# Side-chain swaps in a minibinder against a jacalin-type lectin domain

The target is a jacalin-type lectin domain-containing protein from the leotiomyceta fungi, and the sequence used may be just one domain of it. The binding site lies mainly on β-strands and neighboring loops, where charged and polar side chains are common.

Target sequence: MTPLKTGTKAIVTNSDKGGSSGTAFTLTDNKIAVKKITVWVDNGSGGYSDRKLVKAIKLDWTDGKERERGNKTGTSYSFEFDDNEKVDSLDLWTGDRVDRIKLTTDGGRTFDHGGMDYTGGKGGTKHSEEVGNGILLGFDGRADSNELISLGAVFKEDSD

The starting binder had 70 residues and met this surface with two helices and the loop between them.

Starting binder sequence: MLTPEEKEKQANREKIVALEKEYKELEELLEAVEKKGGKKPSDETDDLIDKIGIAQMKARYKIKKYAAKL

Structure prediction before any mutation:
Amino acid sequence: MTPLKTGTKAIVTNSDKGGSSGTAFTLTDNKIAVKKITVWVDNGSGGYSDRKLVKAIKLDWTDGKERERGNKTGTSYSFEFDDNEKVDSLDLWTGDRVDRIKLTTDGGRTFDHGGMDYTGGKGGTKHSEEVGNGILLGFDGRADSNELISLGAVFKEDSD
Amino acid sequence: MLTPEEKEKQANREKIVALEKEYKELEELLEAVEKKGGKKPSDETDDLIDKIGIAQMKARYKIKKYAAKL
């Protein structure tokens, strides 16, 4: 019996961090790197109105595709990767929502936005994502018409 | 003559091959849908892209599970 060859491409898919409500989405590409991340930060809706959340995310890929999820309210912040710039770390603070996103790069740059008030248990729990080879391919998650509910980062993984 | 353990591993390899074929077919469908939708797809196309992506994620998860049993 000749051994069958299995697939060789590797993608790191982090589990969703955040709540379980809303509708699932995939803002990912299997091959094309994210060029630019834009997030919106505002107070949450309803019972989350006492804290800042990451309300929406928009991704631009290097081939010019753009997609977004969530509710684009409040202040927007953007980060555009330089050529060959890779993610060193990506952290999400979550509870039932996405409170904060922070990434750092091998270019020495930092993108860090969202709720920063940890008094009284606000600001969620920190989750460090597996960043694979540092090439961001996107995010999976959940959202509704009010805000982002959860995110999980998707990265490329070369043979380790 | 394969042992029962070897038969199970071969069945798992065959499932992986089928799932990789499914993944590739979904990738081709996704590329076609994205091409039709352009750089900023309509809401309907955007939702379809999500559904295809979720199916790919499920297939990839199954591949990892069967591969761990080899």

Every structure and effect described here was computed, and none comes from a binding experiment. Each variant was built from, and compared with, the best design so far, called the reference.

## 1. E34R and K39R

Together, these swaps were predicted to stabilize the complex greatly. In the binder's first helix, Glu34 had placed a negative charge near the target's Asp29, whereas Arg34 formed salt bridges with target Asp29 and Asp63. In the loop, Arg39 kept the backbone hydrogen bond to target Glu66 and added a salt bridge to it. Better charge matching probably explained the gain, although neither swap was tested alone. This variant became the reference.

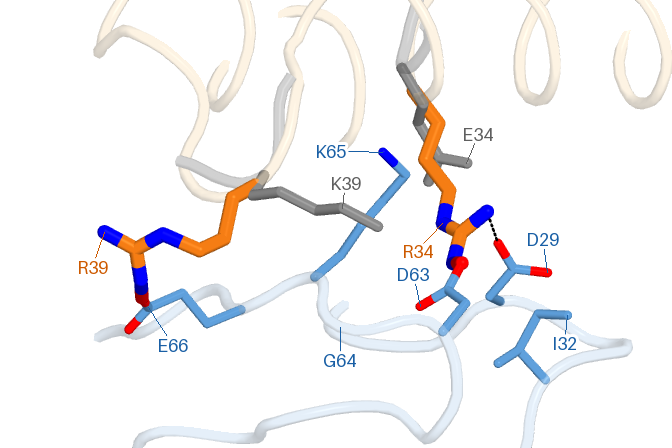
E34R and K39R near target Asp29, Asp63 and Glu66, with old side chains in gray, new ones in orange and target residues in blue. Only one of the repeated predictions is pictured each time, with dashes for its possible hydrogen bonds; some don't hold up in repeat predictions, and the text doesn't count them.

## 2. K35A

The calculation was indifferent to K35A. Lys35, in the first helix, only grazed the target's Lys65, and alanine did likewise, so the long side chain apparently contributed little. The reference was unchanged.

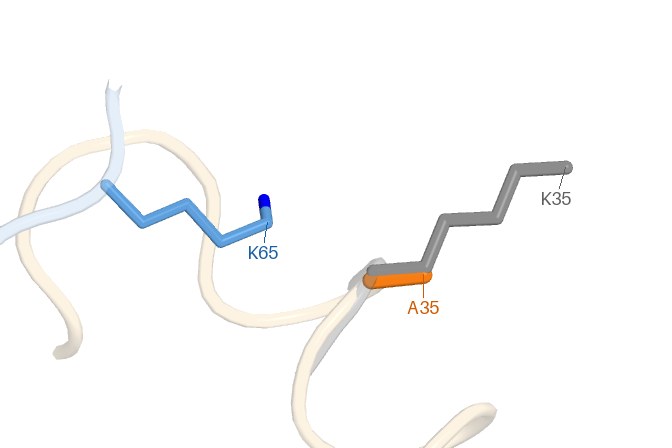
K35A beside target Lys65.

## 3. E31W and D50A

This pair was predicted to be severely damaging. Binder Glu31, in the first helix, had formed a salt bridge with target Lys31. Asp50, in the second, had rested against target Phe25, hydrogen-bonded to the Thr26 backbone and paired with Arg67 and Arg69. The variant could not be placed reliably on the target. Losing the Asp50 network was a plausible cause, but the bulky tryptophan may also have contributed. Neither swap was kept.

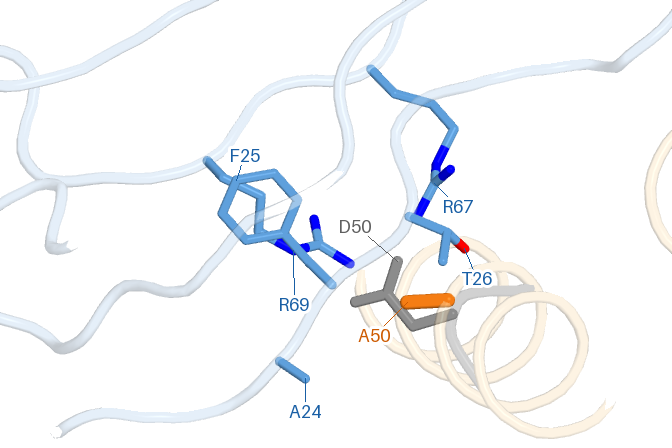
D50A near target Phe25, Thr26, Arg67 and Arg69, with the variant superimposed on the earlier design's pose.

## 4. E27A

E27A was predicted to be tolerated, with no clear gain. Glu27, in the first helix, had lain against the target's Lys31, while alanine just brushed target Asn30. The lost contact seemed dispensable, and the reference stayed as it was.

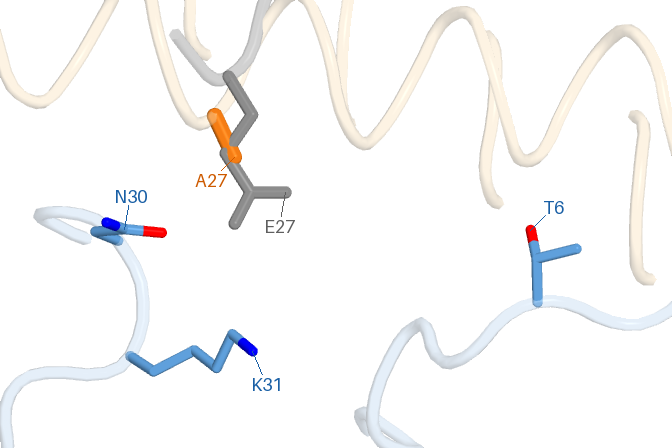
E27A near target Asn30 and Lys31.

## 5. M57K

M57K gave a better predicted binder. Met57, in the second helix, had leaned against the target's Thr26 and Asp140. Lysine gave up the threonine contact but stayed against Asp140, forming salt bridges with it and with target Asp16. A similarly long, flexible chain with a positive tip probably suited this acidic patch better. The variant became the reference.

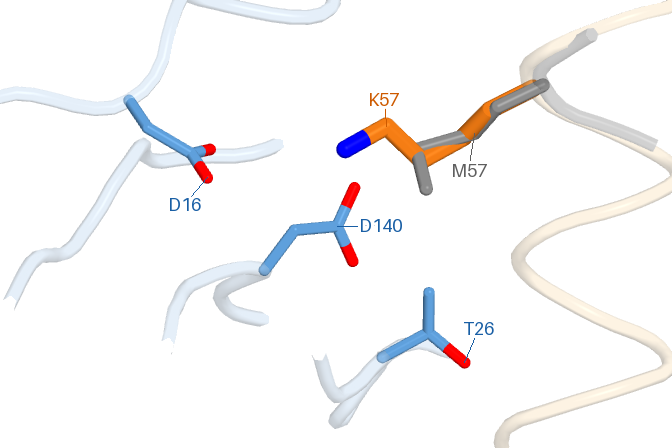
M57K among target Asp16, Thr26 and Asp140.

## 6. G53F

The calculation strongly disfavored G53F. Gly53, in the second helix, had made only slight contact with target Thr26, whereas phenylalanine pressed against Thr26, Thr28, Asp29 and Asn30. Meanwhile, binder Arg34 lost its packing against target Asp29, Ile54 left target Ala24, and Glu27 lost a hydrogen bond to target Asn30. The ring probably crowded a close approach between the proteins, and glycine was retained.

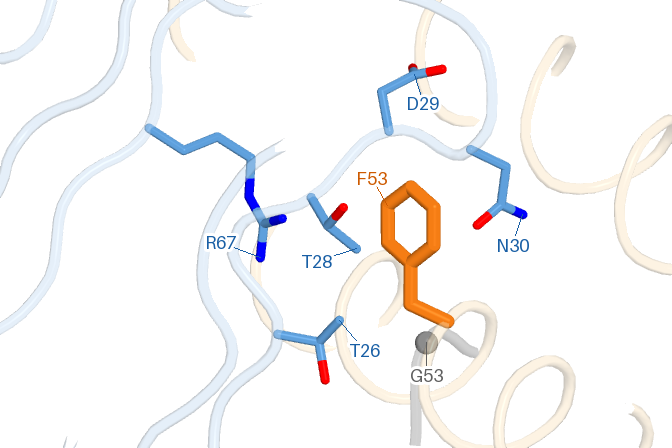
G53F facing target Thr26, Thr28, Asp29 and Asn30.

## 7. K35A

On the reference containing Lys57, K35A was again predicted to be neutral. Either side chain hardly reached target Lys65. Elsewhere, binder Arg39 gained a salt bridge to target Asp60, while binder Tyr23, Glu27 and Glu31 lost polar contacts with target Asn30 or Lys31. These shifts had no clear net effect, and the swap was not adopted.

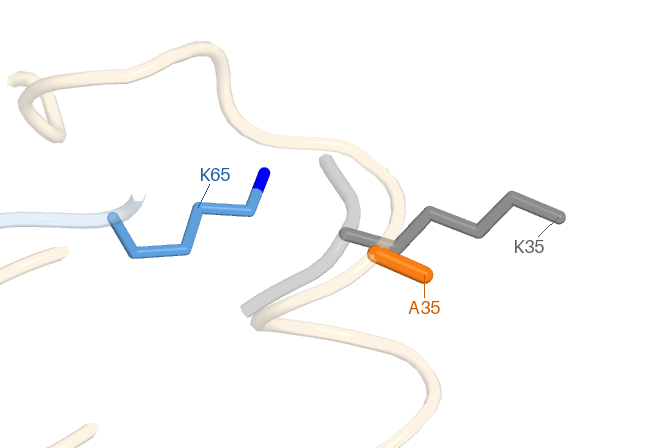
K35A next to target Lys65.

## 8. D47M and G53F

This combination was predicted to destabilize the complex markedly. In the second helix, Met47 gave up the salt bridge that Asp47 had made with target Arg69. Phe53 again pushed against the target from Thr26 to Asn30, and binder Arg34 and Ile54 again lost packing. Since G53F had been so unfavorable alone, it could account for the result. Both swaps were discarded.

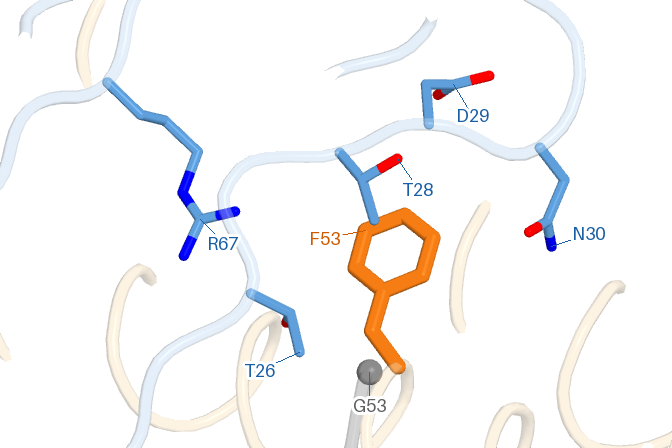
G53F, from the variant also carrying D47M, near target Thr26, Thr28, Asp29 and Asn30.

## 9. D46E

D46E gave a poorer predicted binder. Like Asp46 in the second helix, glutamate formed salt bridges with target Arg67 and Arg69 and kept the backbone hydrogen bond to Arg67. It even added packing against Arg67, so the contacts did not explain the decline. The extra methylene may have made the same pairing more strained or more costly to hold still. Asp46 was retained.

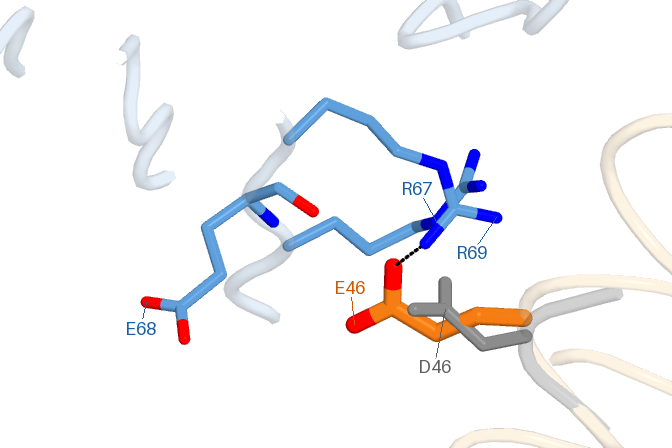
D46E beside target Arg67, Glu68 and Arg69.

## 10. I49L and G53F

These second-helix swaps were strongly disfavored by the calculation. Leu49 lay against target Arg67, just as isoleucine had. Phe53 met target Thr26 and Thr28, while binder Tyr23 and Glu27 lost their hydrogen bonds to target Asn30. The phenylalanine was again the likelier cause, and changing the nearby side chain did not rescue it. The reference stood.

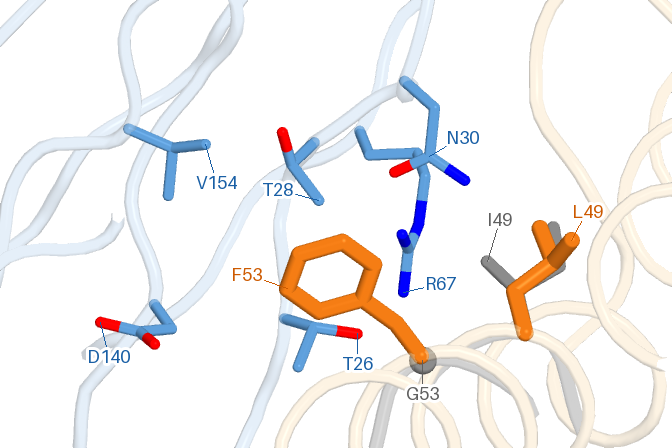
I49L and G53F near target Thr26, Thr28, Asn30 and Arg67.

## 11. Y23S and K40R

The variant was a much poorer predicted binder. Tyr23, in the first helix, had touched target Thr8 and hydrogen-bonded to Asn30, whereas serine made no lasting contact. In the loop, Arg40 lay against target Glu66 as lysine had. Binder Arg34 also lost its salt bridge to target Asp63 and came near the like-charged Arg67. That disturbance may have mattered, but it could not be assigned to either swap, and neither was kept.

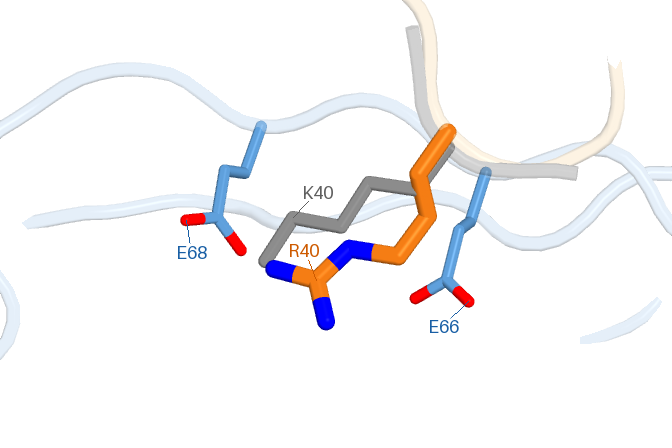
K40R, from the variant also carrying Y23S, beside target Glu66 and Glu68.

## 12. K40E and D46Y

The calculation found this pair highly damaging, and it yielded no dependable binding pose. Binder Lys40 had rested against target Glu66, so glutamate there risked charge repulsion. Tyrosine at binder position 46 removed the carboxylate that had paired with target Arg67 and Arg69, and added bulk. Either change could have been responsible, and both were rejected.

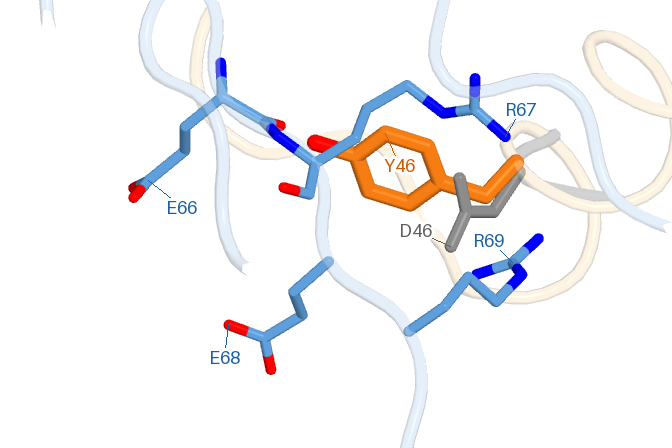
D46Y near target Arg67 and Arg69, with the variant overlaid on the earlier design's pose.

## 13. K57H

K57H was predicted to destabilize the complex severely. Binder Lys57 had bridged target Asp16 and Asp140, but with histidine the binder's placement became uncertain. Lack of charge alone was an unlikely explanation, because the uncharged methionine had supported a defined pose. The shorter, more rigid histidine may also have fitted badly. Lysine was retained.

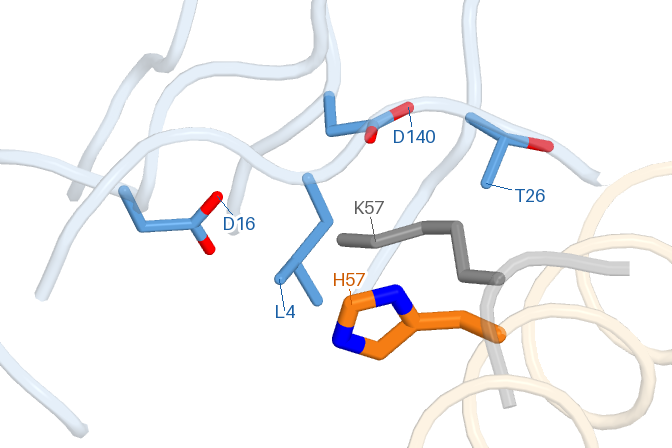
K57H near target Asp16, Thr26 and Asp140.

## 14. D47M

On its own, D47M was predicted to be tolerated. Binder Asp47 had formed a salt bridge with target Arg69, which methionine scarcely reached. The bridge was perhaps redundant because binder Asp46 and Asp50 also paired with that arginine. This supported G53F as the main liability in variant 8, but the reference did not change.

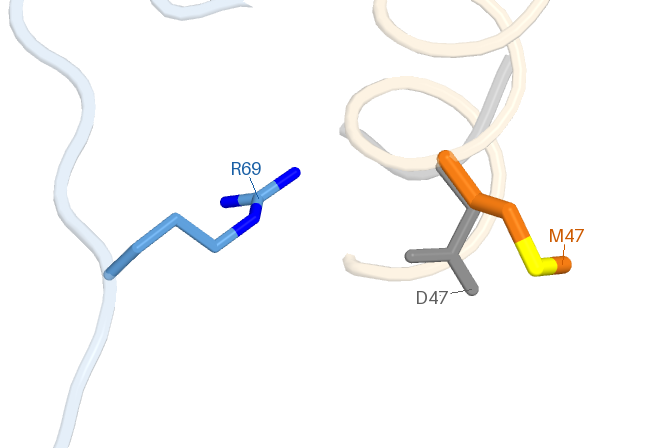
D47M beside target Arg69.

## 15. Y23D and I49L

Together, these swaps were predicted to be advantageous. Binder Asp23 only skimmed target Thr8 and lacked the tyrosine's hydrogen bond to Asn30, while Leu49 preserved the packing against target Arg67. Backbone hydrogen bonds appeared from binder Gly37 to target Lys65 and from binder Asp46 to target Arg69, although binder Glu27 and Glu31 lost polar contacts.

The binder may have settled more favorably, but the swapped residues' own contacts did not explain the gain, and neither could be credited alone. Tyr23 was evidently not essential, so losing its ring was an incomplete explanation for variant 11. Both swaps entered the reference.

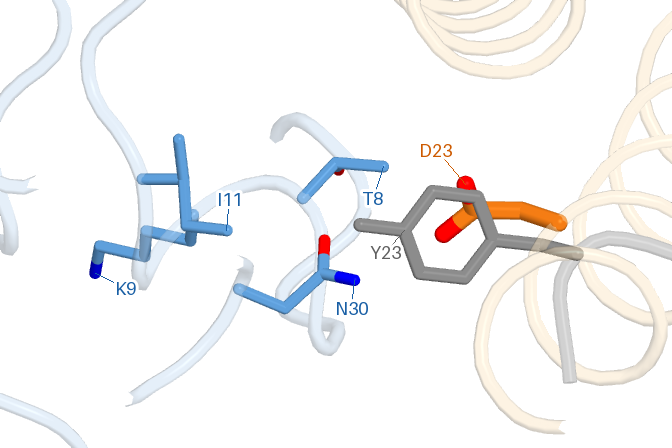
Y23D, from the variant also carrying I49L, near target Thr8, Lys9, Ile11 and Asn30.

## 16. G53F

On the updated reference, G53F was once more predicted to be very damaging. Where glycine had just approached target Thr26, the ring contacted Thr26, Thr28 and Asp29. Binder Lys57 lost its salt bridge to target Asp16, Asp46 its backbone hydrogen bond to target Arg69, and Ile54 its contact with target Ala24. This again suggested that the ring displaced the second helix, and the swap was dropped.

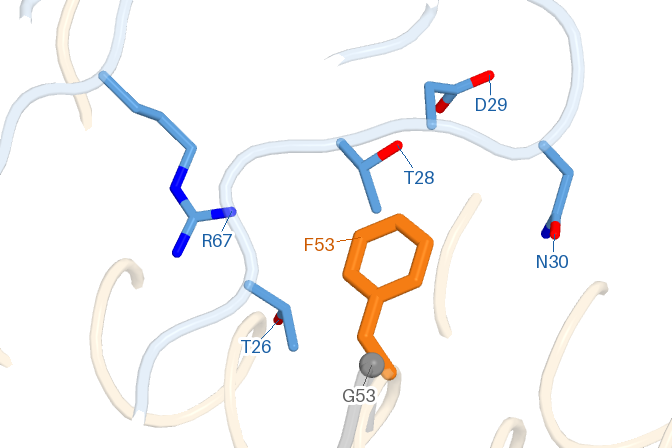
G53F against target Thr26, Thr28 and Asp29.

## 17. D43P

D43P was neither favored nor disfavored by the calculation. Neither aspartate nor proline maintained contact with the target. Proline often disrupts helices, but this position lay at the start of the binder's second helix, where it is more easily accommodated. The reference was kept.

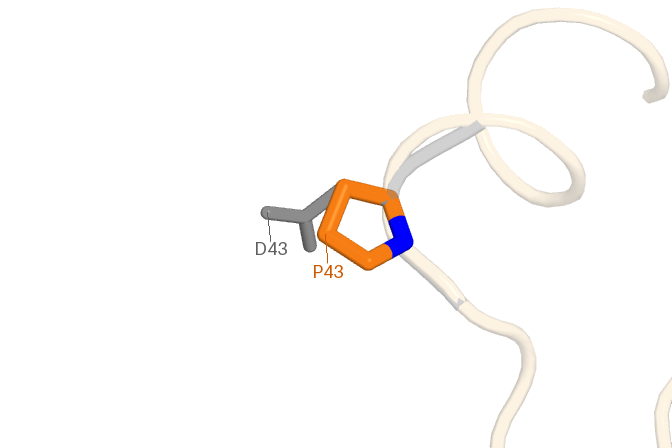
D43P, with no target residue near enough to be shown.

## 18. E44A

E44A left the predicted stability of the complex essentially unchanged. Neither side chain at this second-helix position engaged the target. Binder Glu31 regained its salt bridge with target Lys31 without evident benefit, and the swap was not carried forward.

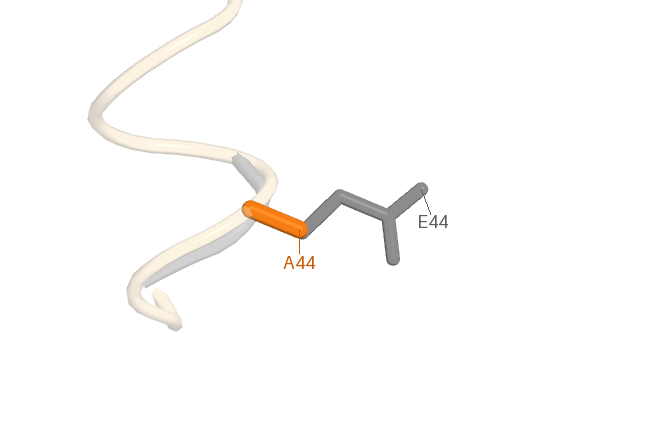
E44A, with no target residue within drawing distance.

## 19. K40F and P41H

These loop swaps produced a far poorer predicted binder, for which no trustworthy pose emerged. Binder Lys40 had lain against target Glu66 and formed a salt bridge with Glu68, while Pro41 had rested on target Arg67. The swaps removed both a complementary charge and proline's restraint on the backbone, either of which might have unsettled the loop. Neither was adopted.

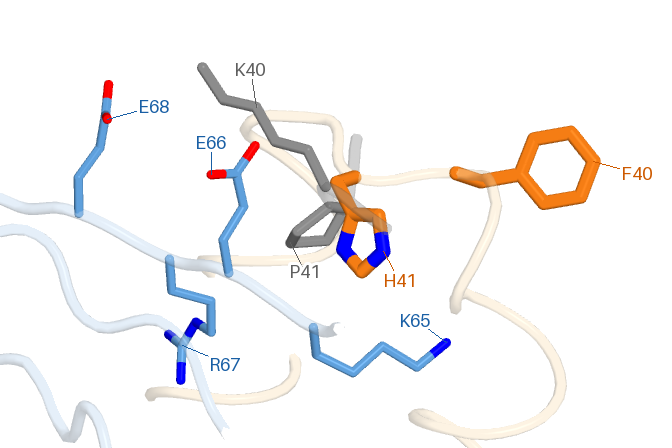
K40F and P41H near target Glu66, Arg67 and Glu68, with the variant placed on the earlier design's pose.

## The final design

The best design was variant 15, which carried Y23D, E34R, K39R, I49L and M57K. It was a far better predicted binder than the starting design, and its interface was modelled with confidence.

Final binder sequence: MLTPEEKEKQANREKIVALEKEDKELEELLEAVRKKGGRKPSDETDDLLDKIGIAQKKARYKIKKYAAKL

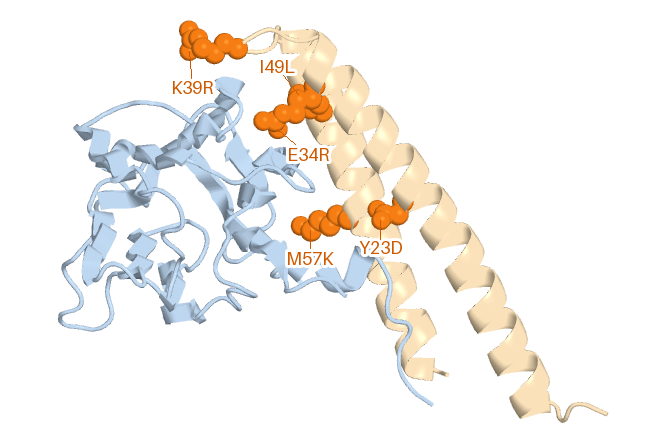
The whole final complex, with the target in pale blue, the binder in pale orange and side chains that differ from the start as orange spheres.

## What the target wants from a binder

The predictions favored charges matched to each patch of the target. Arginines at binder positions 34 and 39 were favored as a pair, with Arg34 bridging target Asp29 and Asp63 and Arg39 lying along Glu66. At position 57, lysine suited target Asp16 and Asp140 better than methionine, while histidine was strongly disfavored.

The target's Arg67 and Arg69 were met by binder Asp46 and Asp50. Aspartate was preferred even to glutamate at 46, whereas the evidence for Asp50 came only from its contacts and a double swap. Leucine or isoleucine at 49 supplied packing against target Arg67. The binder's loop formed backbone hydrogen bonds with target Lys65 and Glu66, and every variant that altered Lys40 or Pro41 was strongly disfavored, though none did so in isolation.

The predictions also favored keeping glycine at binder position 53, where phenylalanine fared badly in every setting despite touching more of the target. Binder positions 27, 35, 43, 44 and 47 tolerated the swaps tried, and aspartate at 23 was favored in combination with Leu49. Overall, the calculations favored complementary charges on side chains of suitable length, and disfavored bulk where the second helix ran close to the target.